The binder covered a mostly helical surface on Armadillo like helical domain containing 2, from Anolis, where hydrophobic side chains lay among acidic ones and short loops bordered the helices. The binder was a nanobody of 112 residues, and the target sequence may represent a single domain of the protein.

Target sequence: VEMRIRWPFQLLHWNSQQSMMIMGNVFTILRSWYYTHIKETEEPPLKLIDPIFHHHKIKTYGNYLRNTEQPMEERARAALYIGLLAYTGGVRAAGLASEYIKDMTDILLMPETNGKESIDVLKGLCSVCYINYTNQDVAKDHHLAEVLIAYLDEDENSPDADPDIILVKFWVCYLMTVLCCNNVPFIKLLHEMGGQMLENKLETLCYLEWLGWPRNYAELMVSLLGYKKTNIQLDLGGKD

Starting nanobody: EVQLVESGGGLVQAGGSLRLSCVASGIRVSLAVLAWYRQPPGNERDWVATILASNIDYADSVKGRFTVSRDNAKNTLYLQMNSLEPEDTATYYCWDYLGTIWGQGTLVTVSS

The predicted pose of the binder on its target:
């Protein structure tokens, strides 16, 4: 069966303000977490220079991320910290964090990674890729799309299912939204690789309660991938 | 470290059936993009099938005769081969697309 993506859905371009309105509420929570847990541990700036370039911290957490002797909980937490440092540190910090996208993707594939740890890594990937086409392209090249598709296909009704599996899938949908924002190649890749299975899984998630989330990101993904006629009201008006 | 170990090869008569196994370690089979390839004697490796999540694609030459499946509890990928013909004689390899890792292969010989 051949699937078609209609150009109007692929050309649904969000300007920076629209992207912030749709996805920014989740990043408000992540930003608050940064100020609570990371900002207070930053080195004091030099009086003559006050750069927001998290170079040494990103490299330090990169070493933790890559250290296979560290507990997976700490490796996954390092992924989250790298992401938040990239998100708050500007273009250069995001560029440095790009190096670790492969490592973060690999952790998602490891047998020892549980749902809570997956969520930390997914949050890190959201933060590294948010409004960053270059990092979204790096994630595509390292096959993050395929990994996310497989995560959505995991059977939540299995007696062996991770207790956090639904929340993991919610974060997967959110990360897919981040990766697809103004990124037609990523939209096409997900559509082609996911096929009917992805449509079915997203539809199932659409009917769940997204308690604590600002919107149903599975529903948003169904619209972006062209699986249903657009009937989602996006708050993208030109009003202040 | 990702490792893939194939088994289940052997000698079988034309028209017979055989099931190959690929046991994975270092990755979850359910999350990986895995494939079966085969290398007939003196020839290049040919693609047989690819699995991503529940999506399975087959080469035209094996559609309807070969079936891919997984056992997630054993972290194992299977290739069920039915209606075997002498042309199916090959060393069969498991391939991890994301990590670019080959297994060592298992030989299947189909006699007339």
């Amino acid at each position: 069966v051949e699937m078609r993506i209609r150009w109007p859905f692929q050309l649904l371009h969000w300007n920076s303000q629209q992207s912030m309105m749709i996805m920014g509420n989740v990043f408000t929570i992540l930003r608050s977490w940064y100020y609570t847990h990371i900002k207070e541990t930053e080195e004091p700036p030099l009086k003559l220079i006050d750069p927001i370039f998290h170079h040494h911290k990103i490299k330090t957490y990169g070493n933790y991320l890559r250290n296979t002797e560290q507990p997976m909980e700490e490796r996954a937490r390092a992924a989250l910290y790298i992401g938040l440092l990239a998100y708050t540190g500007g273009v250069r910090a995001a560029g440095l964090a790009s190096e670790y996208i492969k490592d973060m993707t690999d952790i998602l594939l490891m047998p020892e990674t549980n749902g809570k740890e997956s969520i930390d890594v997914l949050k890190g990937l959201c933060s590294v890729c948010y409004i960053n086409y270059t990092n979204q392209d790096v994630a595509k090249d390292h096959h993050l799309a395929e990994v996310l598709i497989a995560y959505l296909d995991e059977d939540e009704n299995s007696p062996d299912a991770d207790p956090d599996i639904i929340l993991v899938k919610f974060w997967v949908c959110y990360l897919m939204t981040v990766l697809c924002c103004n990124n037609v190649p990523f939209i096409k890749l997900l559509h082609e690789m996911g096929g009917q299975m992805l449509e079915n899984k997203l539809e199932t998630l659409c009917y769940l309660e997204w308690l604590g989330w600002p919107r149903n990101y599975a529903e948003l993904m169904v619209s972006l991938l062209g699986y249903k006629k657009t009937n989602i009201q996006l708050d993208l008006g030109g009003k202040d | 470290e990702v490792q893939l170990v194939e088994s289940g090869g052997g000698l079988v008569q034309a028209g017979g059936s055989l099931r190959l196994s690929c046991v994975a370690s270092g990755i979850r089979v359910s999350l990986a993009v895995l494939a079966w390839y085969r290398q007939p004697p003196g020839n290049e490796r040919d693609w047989v099938a690819t699995i991503l999540a529940s999506n399975i694609d087959y080469a035209d030459s094996v559609k309807g005769r070969f079936t891919v499946s997984r056992d997630n509890a054993k972290n194992t990928l299977y290739l069920q081969m039915n209606s075997l013909e002498p042309e199916d004689t090959a060393t069969y390899y498991c391939w991890d697309y994301l990590g670019t890792i080959w297994g060592q292969g298992t030989l299947v010989t189909v006699s007339s």

Residues are numbered sequentially along each chain, not by an antibody convention. All structures and effects on binding described here were computed, and none was measured.

In the starting model, the binder's CDR1 lay against target residues L109 to P111, A150, Y151 and E154, and also reached E146. CDR2 covered the target's E146, A150, D153, M193, G194 and M197, while CDR3 met its L109 and H143. Each step made one swap in the best design so far, called the template, and was compared with it.

## Step 1: Position 33

The first swap was V to T at position 33 in CDR1, where valine had packed against the target's E146. With threonine introduced, the predicted affinity of the binder for the target rose, and the variant became the template.

T33 only grazed E146, so no new contact explained the gain. Threonine resembles valine in shape but carries a hydroxyl in place of one methyl, which may have been better suited to lie near a carboxylate.

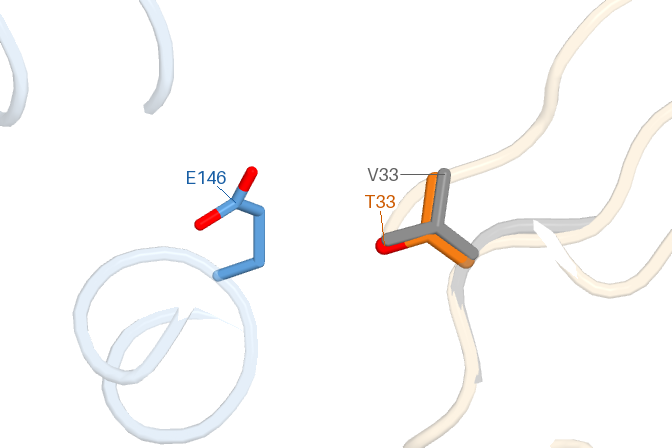
V to T at position 33 beside target E146, with the old side chain in gray, the new one in orange and the target in blue. These views use one predicted model apiece and draw its polar contacts as dashes; only those that persist from model to model count as bonds in the text.

## Step 2: Position 53

In CDR2, alanine rested against the target's A150 and D153. What was modeled here was A to Q at position 53, and it appeared to impair binding severely. The template was retained.

The variant could not be placed on the target with confidence, so its contacts were unknown. Plausibly, a space that held a methyl group against the helix had no room for glutamine.

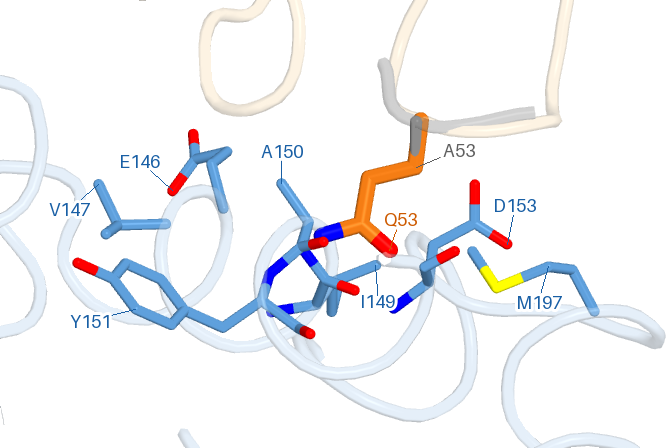
A to Q at position 53, with the variant laid onto the earlier design's pose, among target E146, V147, I149, A150, Y151, D153 and M197.

## Step 3: Position 98

The next swap, L to H at position 98, replaced a CDR3 leucine that packed against target L109 and H143. The binder's predicted hold on the target became tighter, and the histidine was carried forward alongside T33.

H98 still lay against L109 but no longer against H143. A partly polar ring may have suited this mixed surface better than leucine, although the contacts themselves did not account for the improvement.

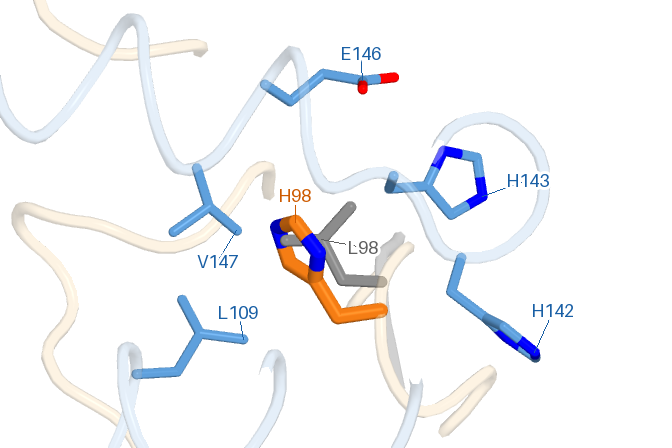
L to H at position 98, shown with target L109, H142, H143, E146 and V147.

## Step 4: Position 28

The template's R28, in CDR1, formed a backbone-to-backbone hydrogen bond with target L109, packed against M110 and P111, and made a salt bridge with E154. The swap was R to S at position 28. The variant's modeled engagement with the target likely faded, and it was set aside.

Serine preserved the backbone bond and the contact with P111, and the binder's I27 now touched L109. Being short and uncharged, however, serine lost both M110 and the salt bridge, which probably explained the decline.

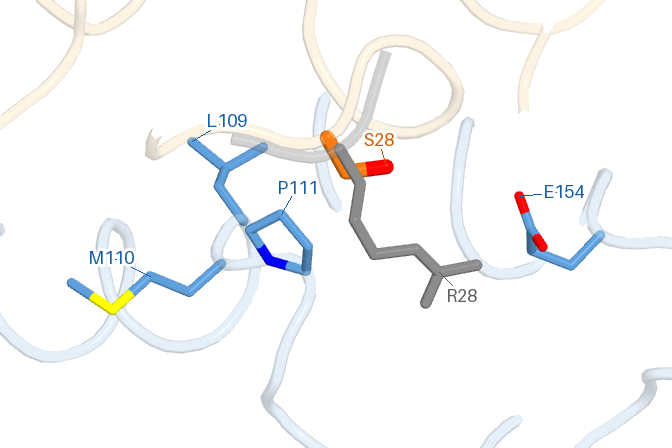
R to S at position 28, shown with target L109, M110, P111 and E154.

## Step 5: Position 28

The same arginine, which spanned the target's loop at M110 and P111 and paired with E154, was then changed from R to N at position 28. With asparagine in place, the predicted affinity fell, so arginine remained.

N28 kept only the backbone bond to L109, and the binder's I27 again packed on that residue. A neutral amide apparently supplied neither the charge of arginine nor the packing of its long aliphatic stem.

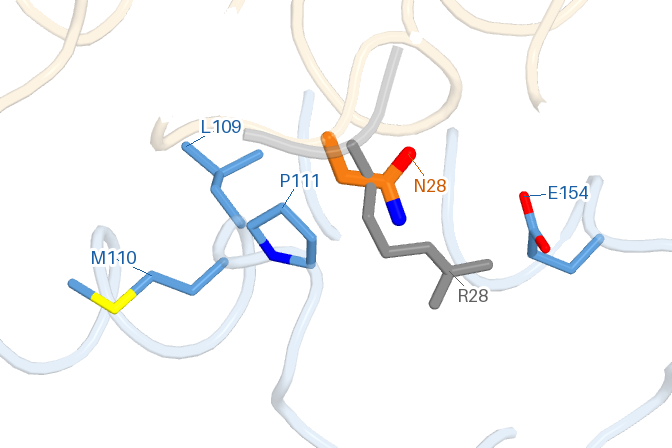
R to N at position 28 near target L109, M110, P111 and E154.

## Step 6: Position 52

The template's L52, in CDR2, packed against target E146, I149 and M193. Modeling L to Y at position 52 suggested impaired binding, and the template stood.

Tyrosine packed on M193 and hydrogen-bonded to its backbone, but left E146 and I149. Nearby, the binder's N55 lost its bond to the backbone of G194 and its contact with M197. The larger, rigid ring seemed to have gained a polar contact at the expense of the loop's overall fit.

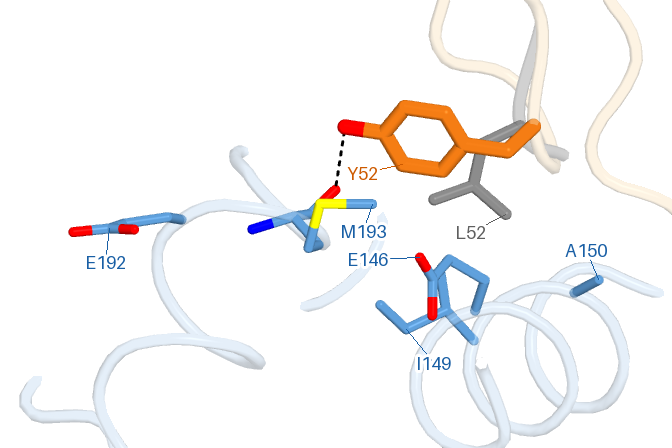
L to Y at position 52 among target E146, I149, A150, E192 and M193.

## Step 7: Position 31

This swap was L to I at position 31, a CDR1 site in contact with target L109, A150, Y151 and E154. The computed hold on the target was neither appreciably tighter nor looser, and leucine was kept.

Isoleucine reached the same residues, as might be expected of an isomer with similar volume and hydrophobicity. The binder's R28 exchanged its salt bridge with E154 for hydrogen bonds to Y151 and the backbone of L108, with no evident net cost.

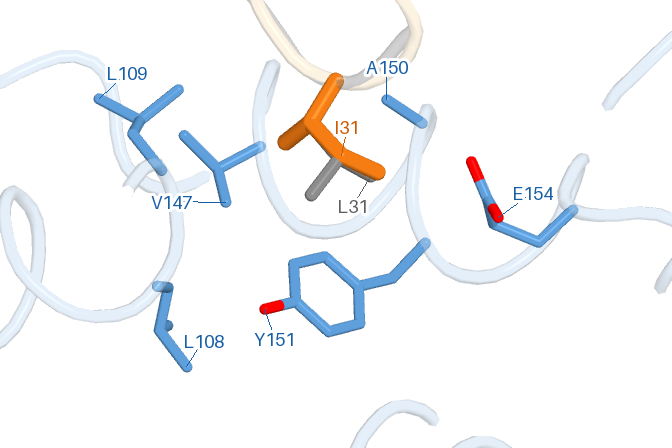
L to I at position 31, shown with target L108, L109, V147, A150, Y151 and E154.

## Step 8: Position 31

The leucine lying among target L109, A150, Y151 and E154 was next changed from L to P at position 31. In the prediction, this variant's engagement with the target likely weakened, and it was not adopted.

Proline touched L109 and Y151 but not A150 or E154. Although the binder's R28 gained hydrogen bonds to Y151 and the backbone of L108, these apparently did not compensate. Proline probably filled the site less well than leucine or isoleucine, and its ring may also have constrained the loop.

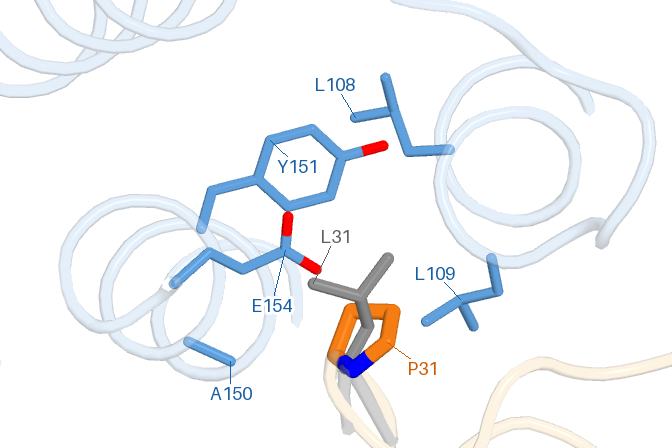
L to P at position 31, shown with target L108, L109, A150, Y151 and E154.

## Step 9: Position 53

The swap A to V at position 53 enlarged the side chain that faced target A150 and D153. With valine introduced, the predicted affinity fell sharply, and the template was unchanged.

Valine retained both contacts and added M197. However, the binder's S54 lost its backbone and side-chain hydrogen bonds to D153, and its L52 lost contact with I149. Even this modest added bulk seemed enough to lever CDR2 away from the helix.

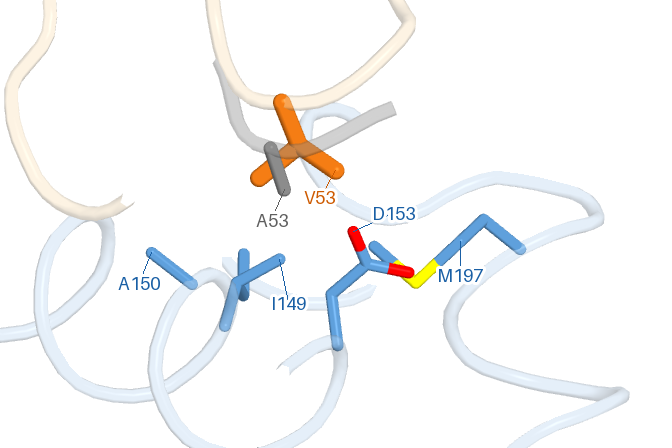
A to V at position 53 against target I149, A150, D153 and M197.

## Step 10: Position 28

With R to L at position 28, a hydrophobic residue replaced the arginine that contacted target L109, M110, P111 and E154. The swap appeared in the model to impair binding and was discarded.

Leucine maintained the backbone bond to L109 and packed on P111. Like serine and asparagine, it lost M110 and the salt bridge, which suggested that this site benefited from arginine's combination of reach and positive charge.

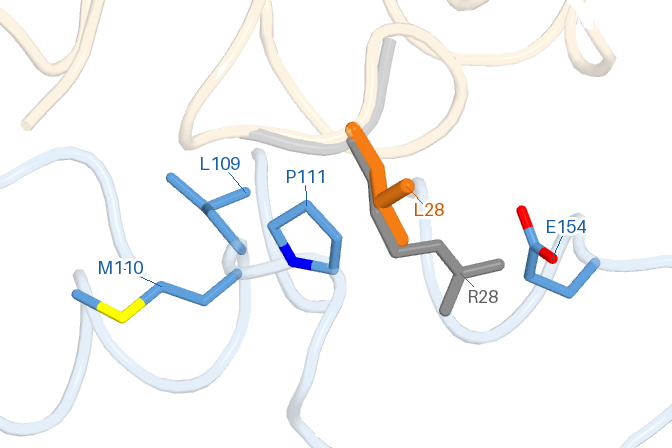
R to L at position 28 beside target L109, M110, P111 and E154.

## Step 11: Position 55

In CDR2, N55 hydrogen-bonded to the backbone of target M193 and G194 and packed against M197. After the swap of N to I at position 55, the predicted hold on the target was about as tight as before, and asparagine stayed in the template.

Isoleucine could not form those side-chain hydrogen bonds, but it packed against G194 and M197. Nonpolar contact on this methionine-rich patch may have roughly offset the lost polar interactions.

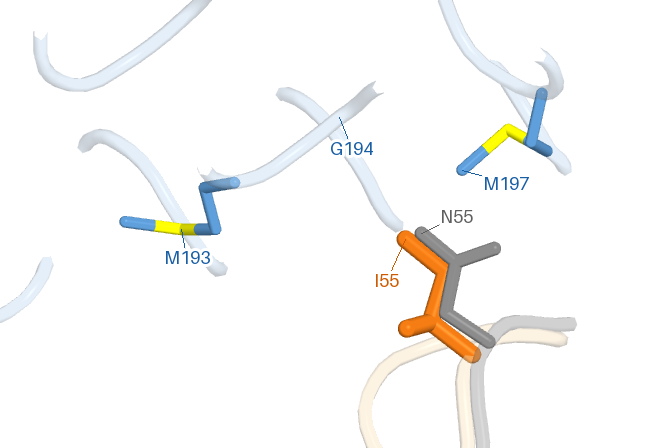
N to I at position 55, shown with target M193, G194 and M197.

## Step 12: Position 32

The swap A to M at position 32 altered a CDR1 residue that only brushed the target's L109. The variant's computed engagement with the target likely faded a great deal, so alanine was retained.

Methionine made no consistent contact with the target, while the binder's H98 gained hydrogen bonds to target D106 and the backbone of H142. These changes did not explain so large a loss. One possibility was that the long side chain disturbed the packing of the binder's own loops.

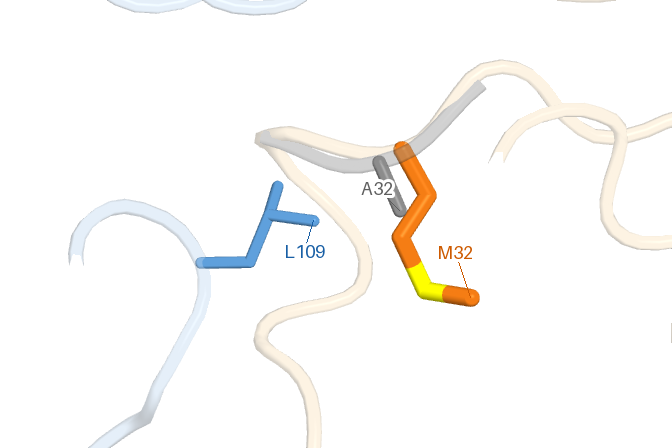
A to M at position 32 near target L109.

## Step 13: Position 97

The template's Y97, in CDR3, made only marginal contact with target H143. With Y to L introduced at position 97, the predicted affinity rose, and this variant became the template.

Leucine packed against both H143 and E146. Its smaller, branched side chain probably settled against the histidine ring and the aliphatic part of the glutamate more readily than tyrosine had.

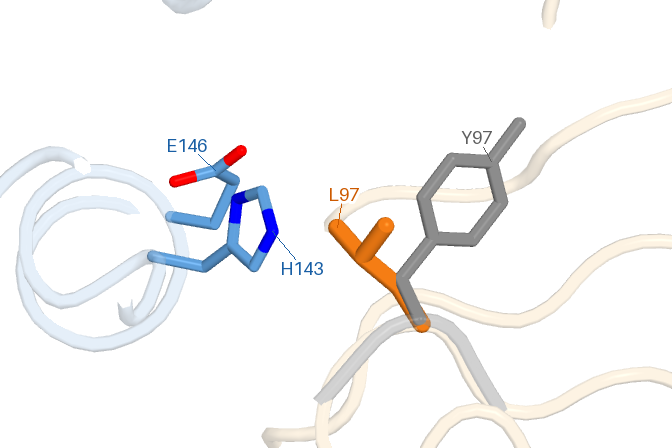
Y to L at position 97 beside target H143 and E146.

## Step 14: Position 53

In the new template, A53 still sat against target A150 and D153. The swap modeled was A to W at position 53, and it appeared to impair binding greatly. Alanine was kept.

Tryptophan spread across target I149, A150, D153, M193, G194 and M197, and the binder's L31 regained a contact with L109. Yet the binder's S54 lost its hydrogen bonds to D153, and its N55 lost the bond to the backbone of M193. As with valine, extra packing seemed to come at the cost of the close approach that these bonds required.

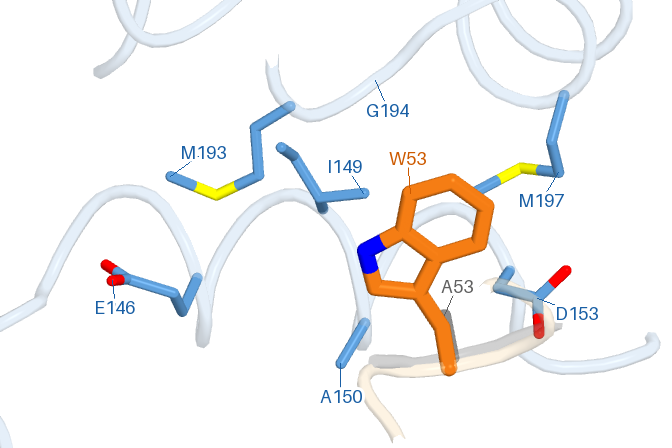
A to W at position 53 among target E146, I149, A150, D153, M193, G194 and M197.

## The resulting design and the target's preferences

The best design was the template from step 13, carrying V to T at position 33, L to H at position 98 and Y to L at position 97. Its interface was modeled with confidence, and its predicted binding was far better than that of the starting nanobody.

Final nanobody: EVQLVESGGGLVQAGGSLRLSCVASGIRVSLATLAWYRQPPGNERDWVATILASNIDYADSVKGRFTVSRDNAKNTLYLQMNSLEPEDTATYYCWDLHGTIWGQGTLVTVSS

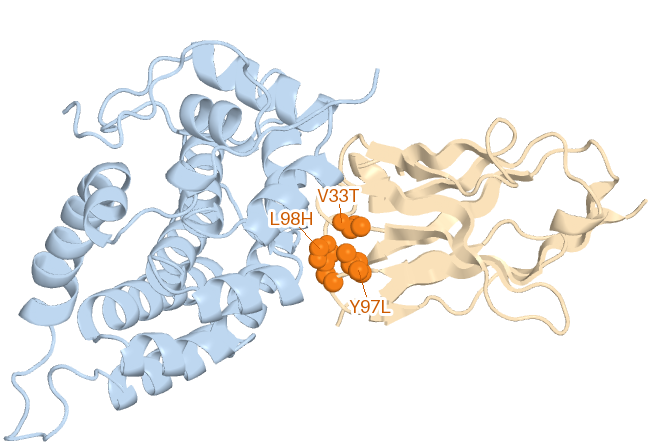
The whole final complex, with the target in pale blue, the binder in pale orange and the side chains that differ from the start as orange spheres.

In CDR1, the predictions favored the long, positive arginine at binder position 28, lying along target M110 and P111 within reach of E154, which also hydrogen-bonded to the binder's S30. Position 31 suited a branched hydrophobic residue, leucine or isoleucine, against target A150 and Y151. Alanine was preferred to methionine at position 32, and threonine to valine at position 33.

In CDR2, they favored leucine at position 52 against target I149 and M193, and alanine at position 53, probably because it let the binder's S54 bond with target D153. Position 55 accepted either asparagine or isoleucine. In CDR3, leucine at position 97 suited target H143 and E146, and histidine at position 98 lay against L109.

The predictions argued against shorter, neutral residues at position 28, proline at 31, tyrosine at 52 and, most strongly, added bulk at 32 or 53. On this surface, they favored side chains that fitted without displacing their neighbors over those that simply touched more of the target.